Scientist: The target is NsrR, an HTH-type transcriptional repressor from Actinomycetes: MQLTRFTDLGLRIVMRLAVEGPNAQLHTDDLAAQLCVSYTHATKVVARLSEMGAIESTRGRHGGVRITQDGLGRRVGSLARKLERSGEVIDCEGDPPCPLRRNCRLREALRSAQDAFFTHLDQWTVAEIARPTMERK

The starting design is a 65-residue minibinder: GKPHISKEEMAEFKREVFEELKKLPKKDRNKAFDIAFQRLAEIGELSFEQEEELMELHERIMAAN

In silico complex, binder last:
């Protein structure tokens, strides 16, 4: 399974800001440059994250974006679900519809695997994943 | 509202932007891409899938020599 580019960018922005902590801000253009994405895409993802309450955006010369306490406390799987376009791994109701869509065991198995993917990520908060791992010298 | 960008319009936009921006030095490509993206979004509504296509296009443009 592969996340959309939008979700991938959203997770990377949140992690980048979480590393900075709730008391530091970055400008959106700096985020876009560091993450190698267009400024227009970065502003759209920032707007979505701000709407969700995971980050705060302030305008002006001294403005920027920063992680919120709510953002730091979010479960990673829950965050990823809300950023990801909802849907099944296989489009059984597409055009043309899959002829086996009724009682399709493959559809059920893939949906269960998708749920397991996000559920597995819920064992961590944003803050927990952003913390550096201590390693022995 | 704005009309939706058709599949044909998206394909033409992607081809033209790739060909033109590839001619620029890499340092100038980001700004040029943002301008082109904003102009397309003023003409019509982009679907989520079309915005994913533009993210991919940007990656290809920045990787091209």
């Amino acid at each position: 399974m592969q996340l959309t580019r939008f979700t991938d960018l959203g997770l990377r922005i949140v992690m980048r800001l979480a590393v900075e902590g709730p008391n530091a801000q970055l400008h959106t253009d700096d985020l876009a440059a560091q993450l190698c994405v267009s400024y227009t895409h970065a502003t759209k993802v920032v707007a979505r994250l701000s709407e969700m309450g995971a980050i705060e955006s302030t305008r002006g010369r001294h403005g920027g974006v920063r992680i919120t306490q709510d953002g730091l406390g979010r479960r990673v799987g829950s965050l990823a679900r809300k950023l990801e376009r909802s849907g099944e791994v296989i489009d059984c109701e597409g055009d043309p519809p899959c002829p086996l869509r009724r009682n399709c065991r493959l559809r059920e198995a893939l949906r269960s695997a998708q749920d397991a993917f996000f559920t597995h990520l819920d064992q961590w908060t944003v803050a927990e994943i952003a913390r550096p791992t201590m390693e022995r010298k | 509202g704005k009309p939706h960008i058709s599949k044909e319009e998206m394909a033409e936009f992607k081809r033209e932007v790739f060909e033109e921006l590839k001619k620029l030095p890499k340092k100038d490509r980001n700004k040029a891409f943002d301008i082109a993206f904003q102009r397309l979004a003023e003409i019509g509504e982009l679907s989520f899938e079309q915005e994913e296509e533009l993210m991919e296009l940007h990656e290809r443009i920045m990787a091209a020599n």

Where do they meet?

Colleague: The site includes the target's helical residues R5, F6, L9, Y39, T40, H41 and K44, and its loop residues T4, C36, V37, S38 and R85. The binder's second helix lies against the target's stretch from S38 to K44, while its third mainly covers T4 to L9. All structures and binding effects here are computed, and none has been tested experimentally.

Scientist: If you try F33->Y in the binder, what do you anticipate for binding?

Colleague: A large predicted decline. Binder F33, in the second helix, rests against target S38 and H41. Tyrosine adds only a hydroxyl, yet this design has no reliable placement on the target, so contacts cannot explain the loss. The start remains the current lead.

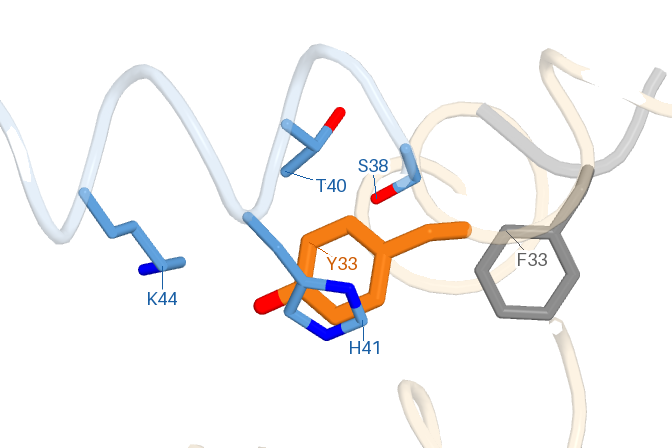
F33->Y overlaid on the earlier pose, with the old side chain gray, the new one orange, and target S38, T40, H41 and K44 blue. Dashes in these pictures mark polar contacts in a single prediction; the text goes by what most predictions agree on, which may be fewer bonds.

Scientist: True or false: D34->T + E51->Y would cost the binder some binding.

Colleague: True, a large loss is predicted. Binder D34 hydrogen-bonds to the target's Y39 and T40 backbone and T40 side chain, while binder E51, in the third helix, forms a salt bridge with target K44. Both carboxylates disappear and the pose becomes uncertain. Either edit could be responsible.

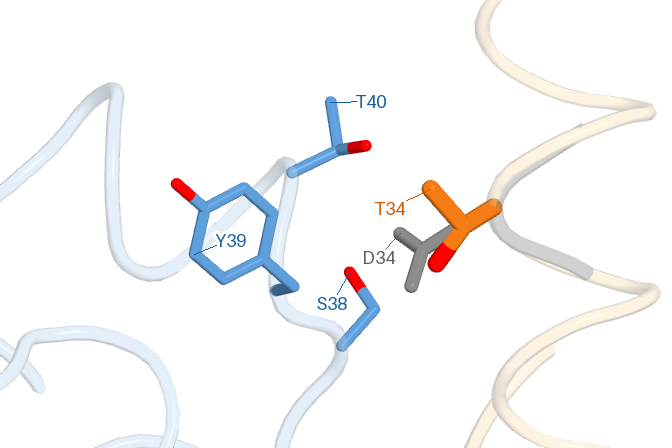
D34->T overlaid on the earlier pose, beside target S38, Y39 and T40.

Scientist: Is the E59->F design a stronger binder?

Colleague: No, it is predicted to be weaker. Binder E59, in the third helix, makes a salt bridge with target R5. The new arrangement is unclear, but phenylalanine cannot supply that charge pairing, which may explain the decline.

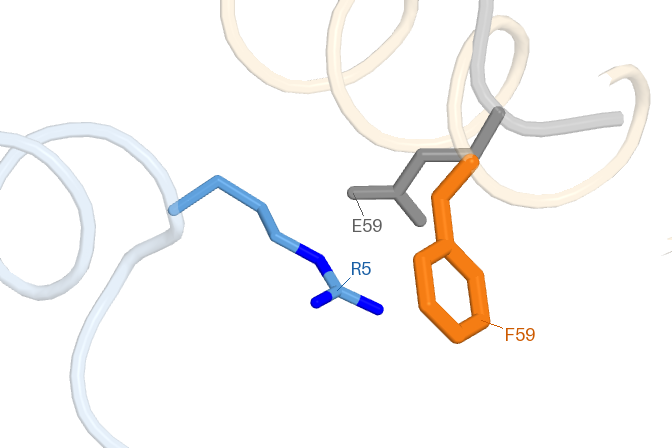
E59->F beside target R5.

Scientist: What would you expect from F33->H?

Colleague: A decline in modelled binding. Histidine is smaller and more polar than phenylalanine, so it may cover target S38 and H41 less well. Without a dependable pose, that remains an inference.

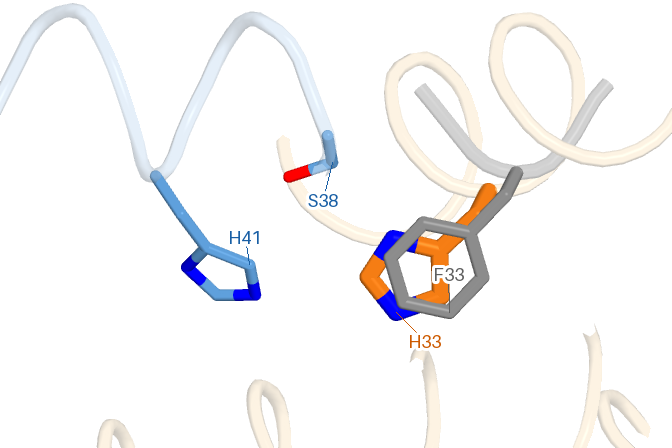
F33->H with target S38 and H41.

Scientist: True or false: A41->E would weaken binding.

Colleague: False; predicted binding rises greatly. Binder A41, in the second helix, has no consistent contact with the target. Glutamate is longer and negatively charged, and it forms a salt bridge with target K44, the likely source of the gain. This design becomes the current lead, and E41 carries forward.

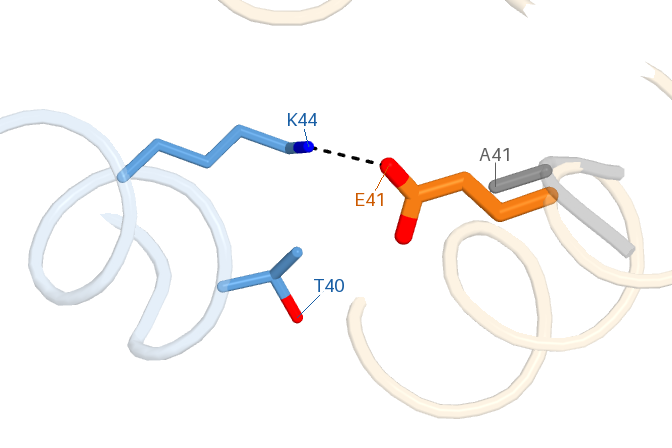
A41->E near target T40 and K44.

Scientist: On that background, does F33->Y make a stronger binder?

Colleague: No, it is predicted to be much weaker than the current lead. Binder F33 still sits against target S38 and H41, whereas the tyrosine design cannot be placed with confidence. Having E41 is evidently not enough to offset this edit.

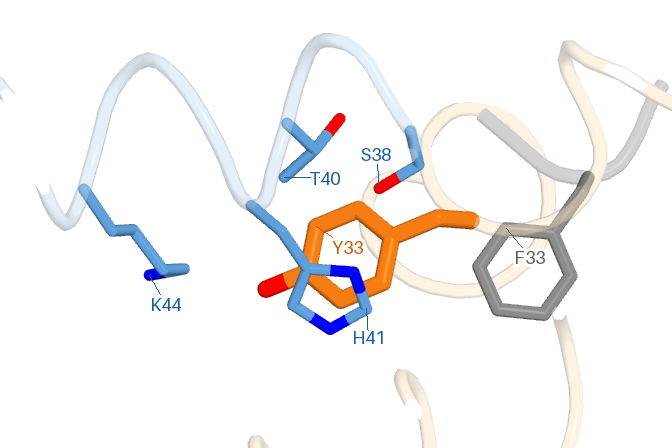
F33->Y superimposed on the earlier pose, among target S38, T40, H41 and K44.

Scientist: If you try F33->L, what outcome do you anticipate?

Colleague: A steep predicted decline. Leucine keeps no stable contact where the ring met target S38 and H41, and binder F37 loses its packing against target T40 and K44. Binder E51 gains a hydrogen bond to target H41, and binder M55 reaches target F6, apparently without compensating. An aromatic ring at 33 may help seat the second helix.

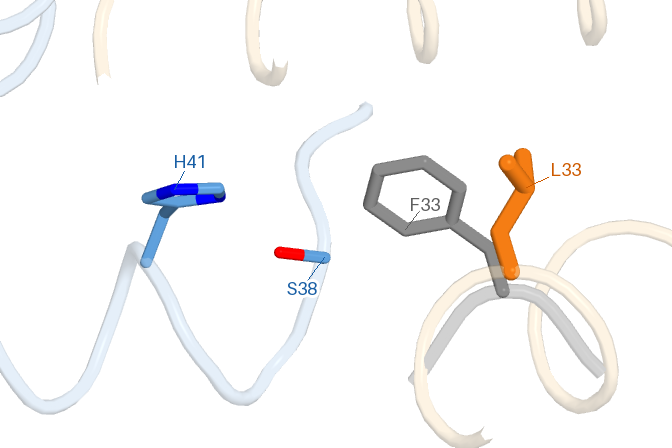
F33->L next to target S38 and H41.

Scientist: True or false: E56->S would cost some binding.

Colleague: False; predicted binding is about the same. Binder E56, in the third helix, touches target R5 without a salt bridge, and serine keeps that contact. The charge therefore seems dispensable here. The current lead stays as it is, with E56.

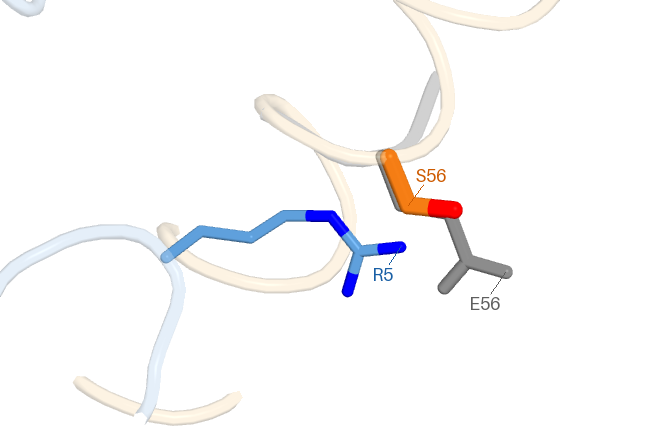
E56->S beside target R5.

Scientist: Is the M55->L + E56->D design a stronger binder?

Colleague: No, it is computed to be far weaker. Binder M55, in the third helix, nestles among target R5, L9 and H41, and the shorter, branched leucine misses L9. Binder D56 gains a salt bridge with target R5, and binder D34 picks up packing against target S38, but binder H58 and E59 lose their packing against target S38 and R5, respectively. Methionine's reach may matter, although the two edits cannot be separated.

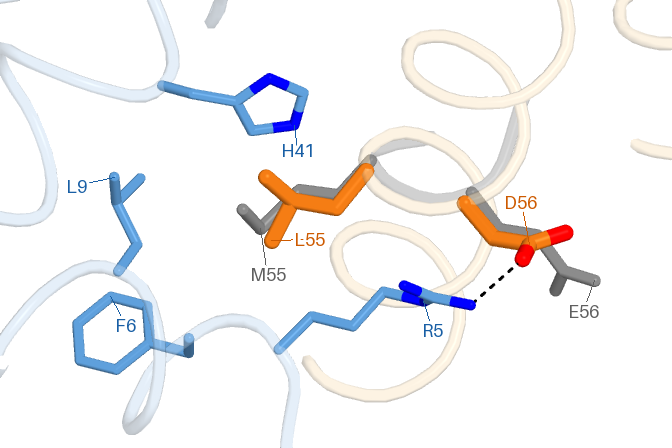
M55->L + E56->D with target R5, F6, L9 and H41.

Scientist: What do you anticipate from E52->Q + H58->V?

Colleague: A large drop in predicted binding, with no trustworthy pose. In the binder's third helix, E52 hydrogen-bonds to the backbone of target R5 and F6, and H58 lies against target V37 and S38. Glutamine removes a charge and valine removes a ring, and either could contribute.

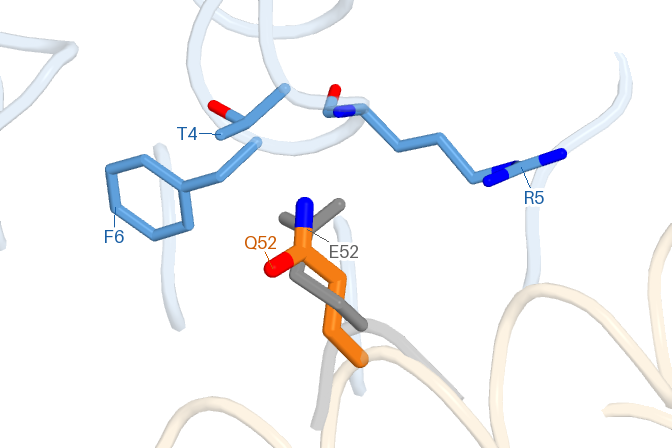
E52->Q overlaid on the earlier pose, near target T4, R5 and F6.

Scientist: True or false: D34->Q would reduce binding.

Colleague: True, the predicted loss is large. Binder D34's short carboxylate suits close hydrogen bonds with the backbone of target Y39 and T40. Glutamine is longer and neutral, so it probably cannot reproduce them, though its own contacts are unresolved.

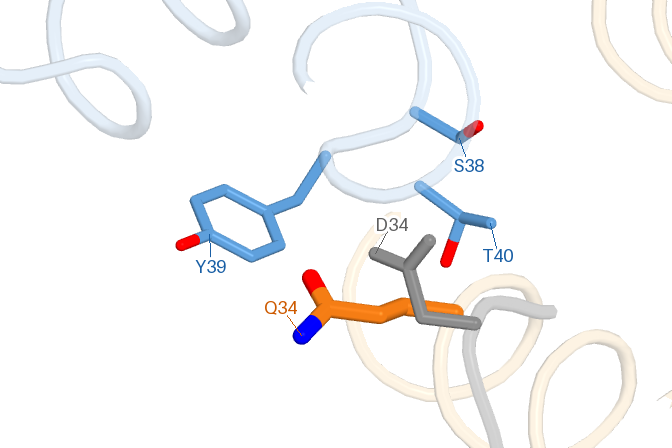
D34->Q beside target S38, Y39 and T40.

Scientist: Does the E52->W design bind more strongly?

Colleague: No, it is expected to bind much more weakly. Besides bonding to the backbone, binder E52 fits against target T4 and R5. Tryptophan is bulky and lacks glutamate's hydrogen-bond acceptors, which may be why no convincing pose emerges.

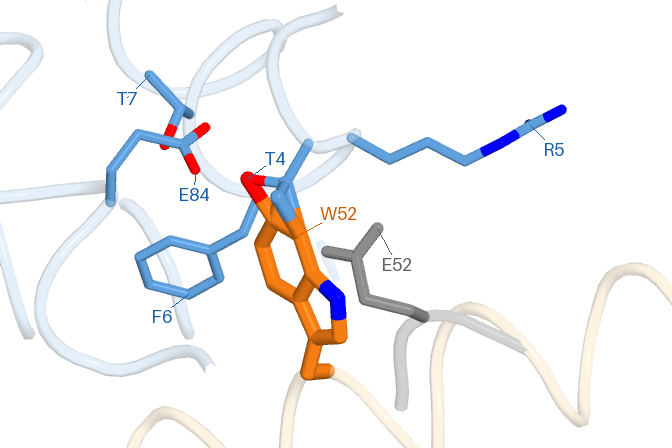
E52->W among target T4, R5, F6, T7 and E84.

Scientist: If you try M55->R, what happens to binding?

Colleague: It is predicted to fall sharply. The edit replaces the binder's nonpolar contact with target L9 by a positive charge, close to the already positive target R5. That mismatch is a plausible cause, but the new pose is uncertain.

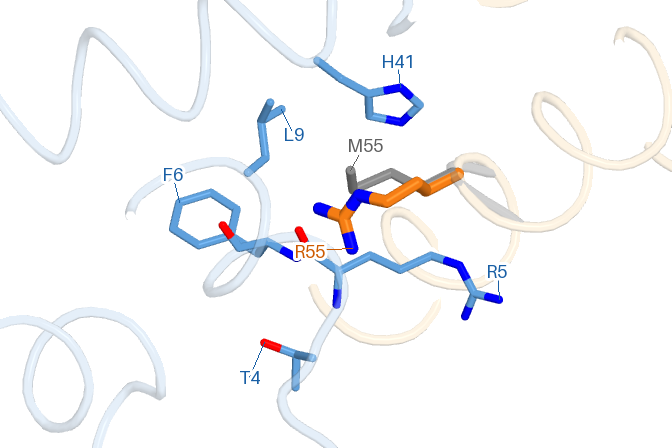
M55->R superimposed on the earlier pose, with target T4, R5, F6, L9 and H41.

Scientist: True or false: E52->K + E59->M would cost some binding.

Colleague: True, modelled binding suffers greatly. Lysine cannot accept the hydrogen bonds that binder E52 makes with the target backbone, and methionine cannot replace binder E59's salt bridge with target R5. The design has no clear placement, and each edit's share is unknown.

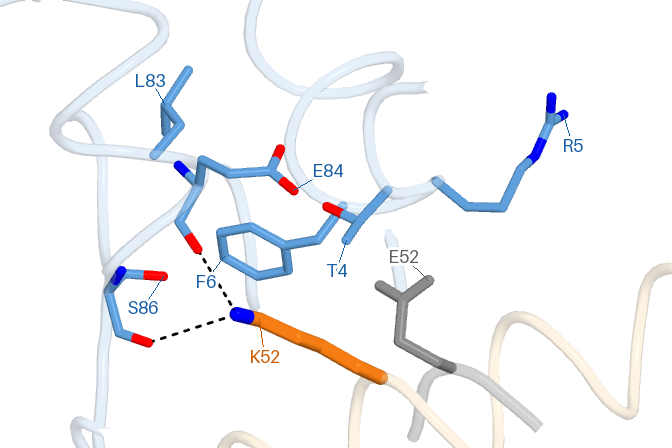
E52->K near target T4, R5, F6, L83, E84 and S86.

Scientist: Is F48->Q + M55->N a stronger binder?

Colleague: No, the prediction is for a far weaker one. Binder F48, in the third helix, contacts target T4, F6 and R85, while binder M55 meets target R5, L9 and H41. Both become polar amides, and the pose is left in doubt. Lost hydrophobic packing is a reasonable explanation for the pair.

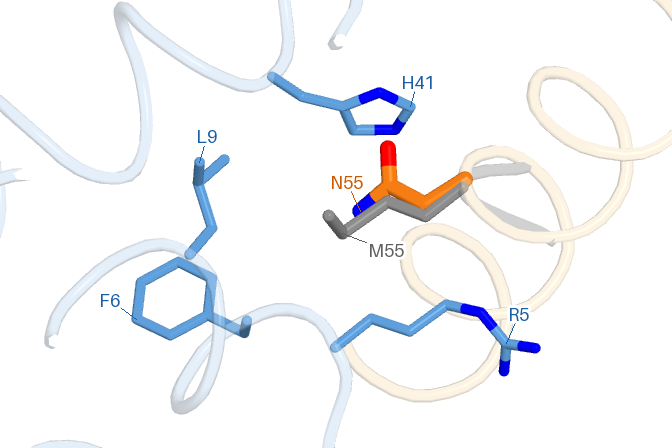
M55->N overlaid on the earlier pose, beside target R5, F6, L9 and H41.

Scientist: What outcome would you expect for E52->L?

Colleague: A large predicted decline, again without a reliable pose. Leucine's side chain cannot hydrogen-bond to the backbone of target R5 and F6. Every design replacing binder E52 fares much worse, which suggests that this spot needs the carboxylate.

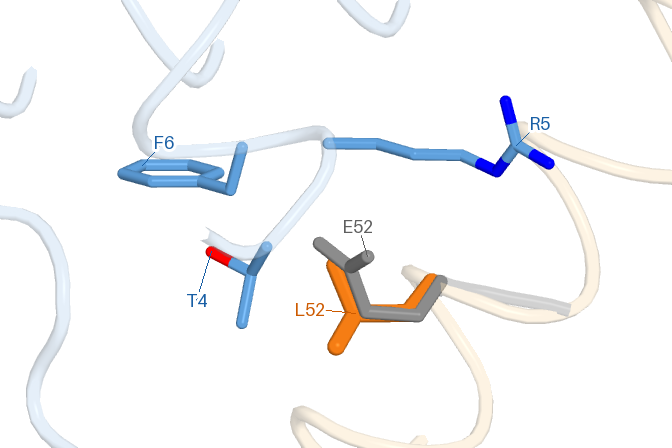
E52->L with target T4, R5 and F6.

Scientist: True or false: F33->Y + I35->A would cost the binder some binding.

Colleague: False; it gains predicted binding and becomes the current lead. Binder Y33 keeps the ring's packing against target S38 and H41 and adds a hydrogen bond to H41. Binder position 35, also in the second helix, has no persistent target contact as either isoleucine or alanine. Elsewhere, binder D34 trades its contacts with target Y39 for a hydrogen bond to target S38, binder M55 gains target F6, and binder F48 loses target T4.

F33->Y alone does much worse on the same background, so I35->A makes the difference when tyrosine is present. Perhaps the smaller residue lets the helices settle to accommodate the hydroxyl. The contacts do not establish that, and the effect of I35->A alone is unknown.

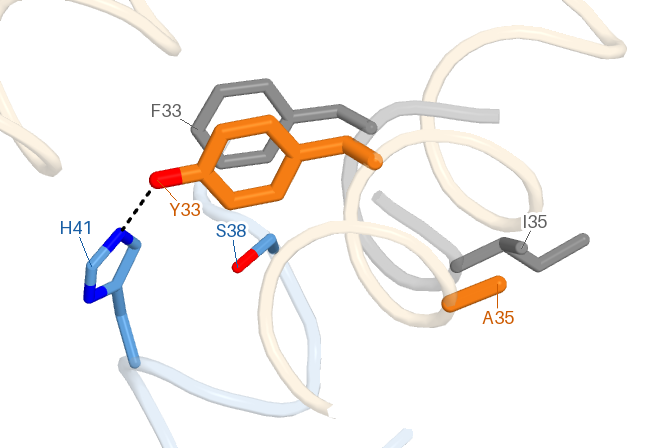
F33->Y + I35->A with target S38 and H41.

Scientist: Which design is best overall?

Colleague: The one carrying F33->Y + I35->A + A41->E, which has a confidently modelled interface and is predicted to bind far better than the start: GKPHISKEEMAEFKREVFEELKKLPKKDRNKAYDAAFQRLEEIGELSFEQEEELMELHERIMAAN

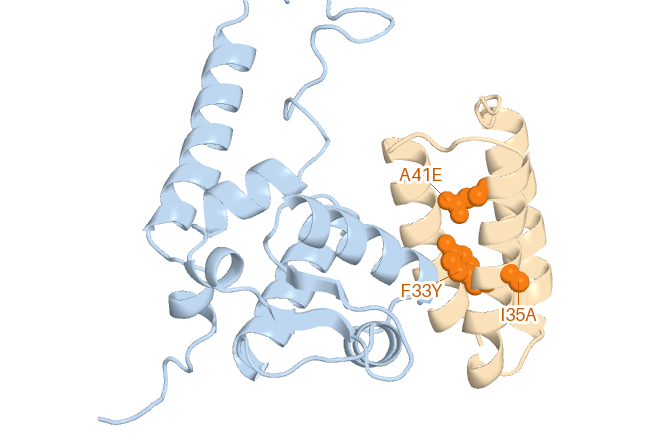
The whole final complex, with the target pale blue, the binder pale orange, and side chains that differ from the start as orange spheres.

Scientist: So what does this target want from a binder?

Colleague: The predictions favor well-placed acidic side chains around aromatic and nonpolar packing. Binder D34 and E52 hydrogen-bond to the target backbone, while binder E41 and E59 pair with target K44 and R5, respectively. Binder position 33 favors phenylalanine, or tyrosine together with A35, against target S38 and H41. Binder position 55 favors a long, flexible, nonpolar methionine that reaches target L9. Binder F37, F48 and H58 add packing, though none is edited alone, and position 56 tolerates serine.

The predictions argue against removing the binder's carboxylates at 34, 52 or 59, putting a positive charge at 55, and using leucine or histidine at 33. They also disfavor tyrosine at 33 while isoleucine remains at 35.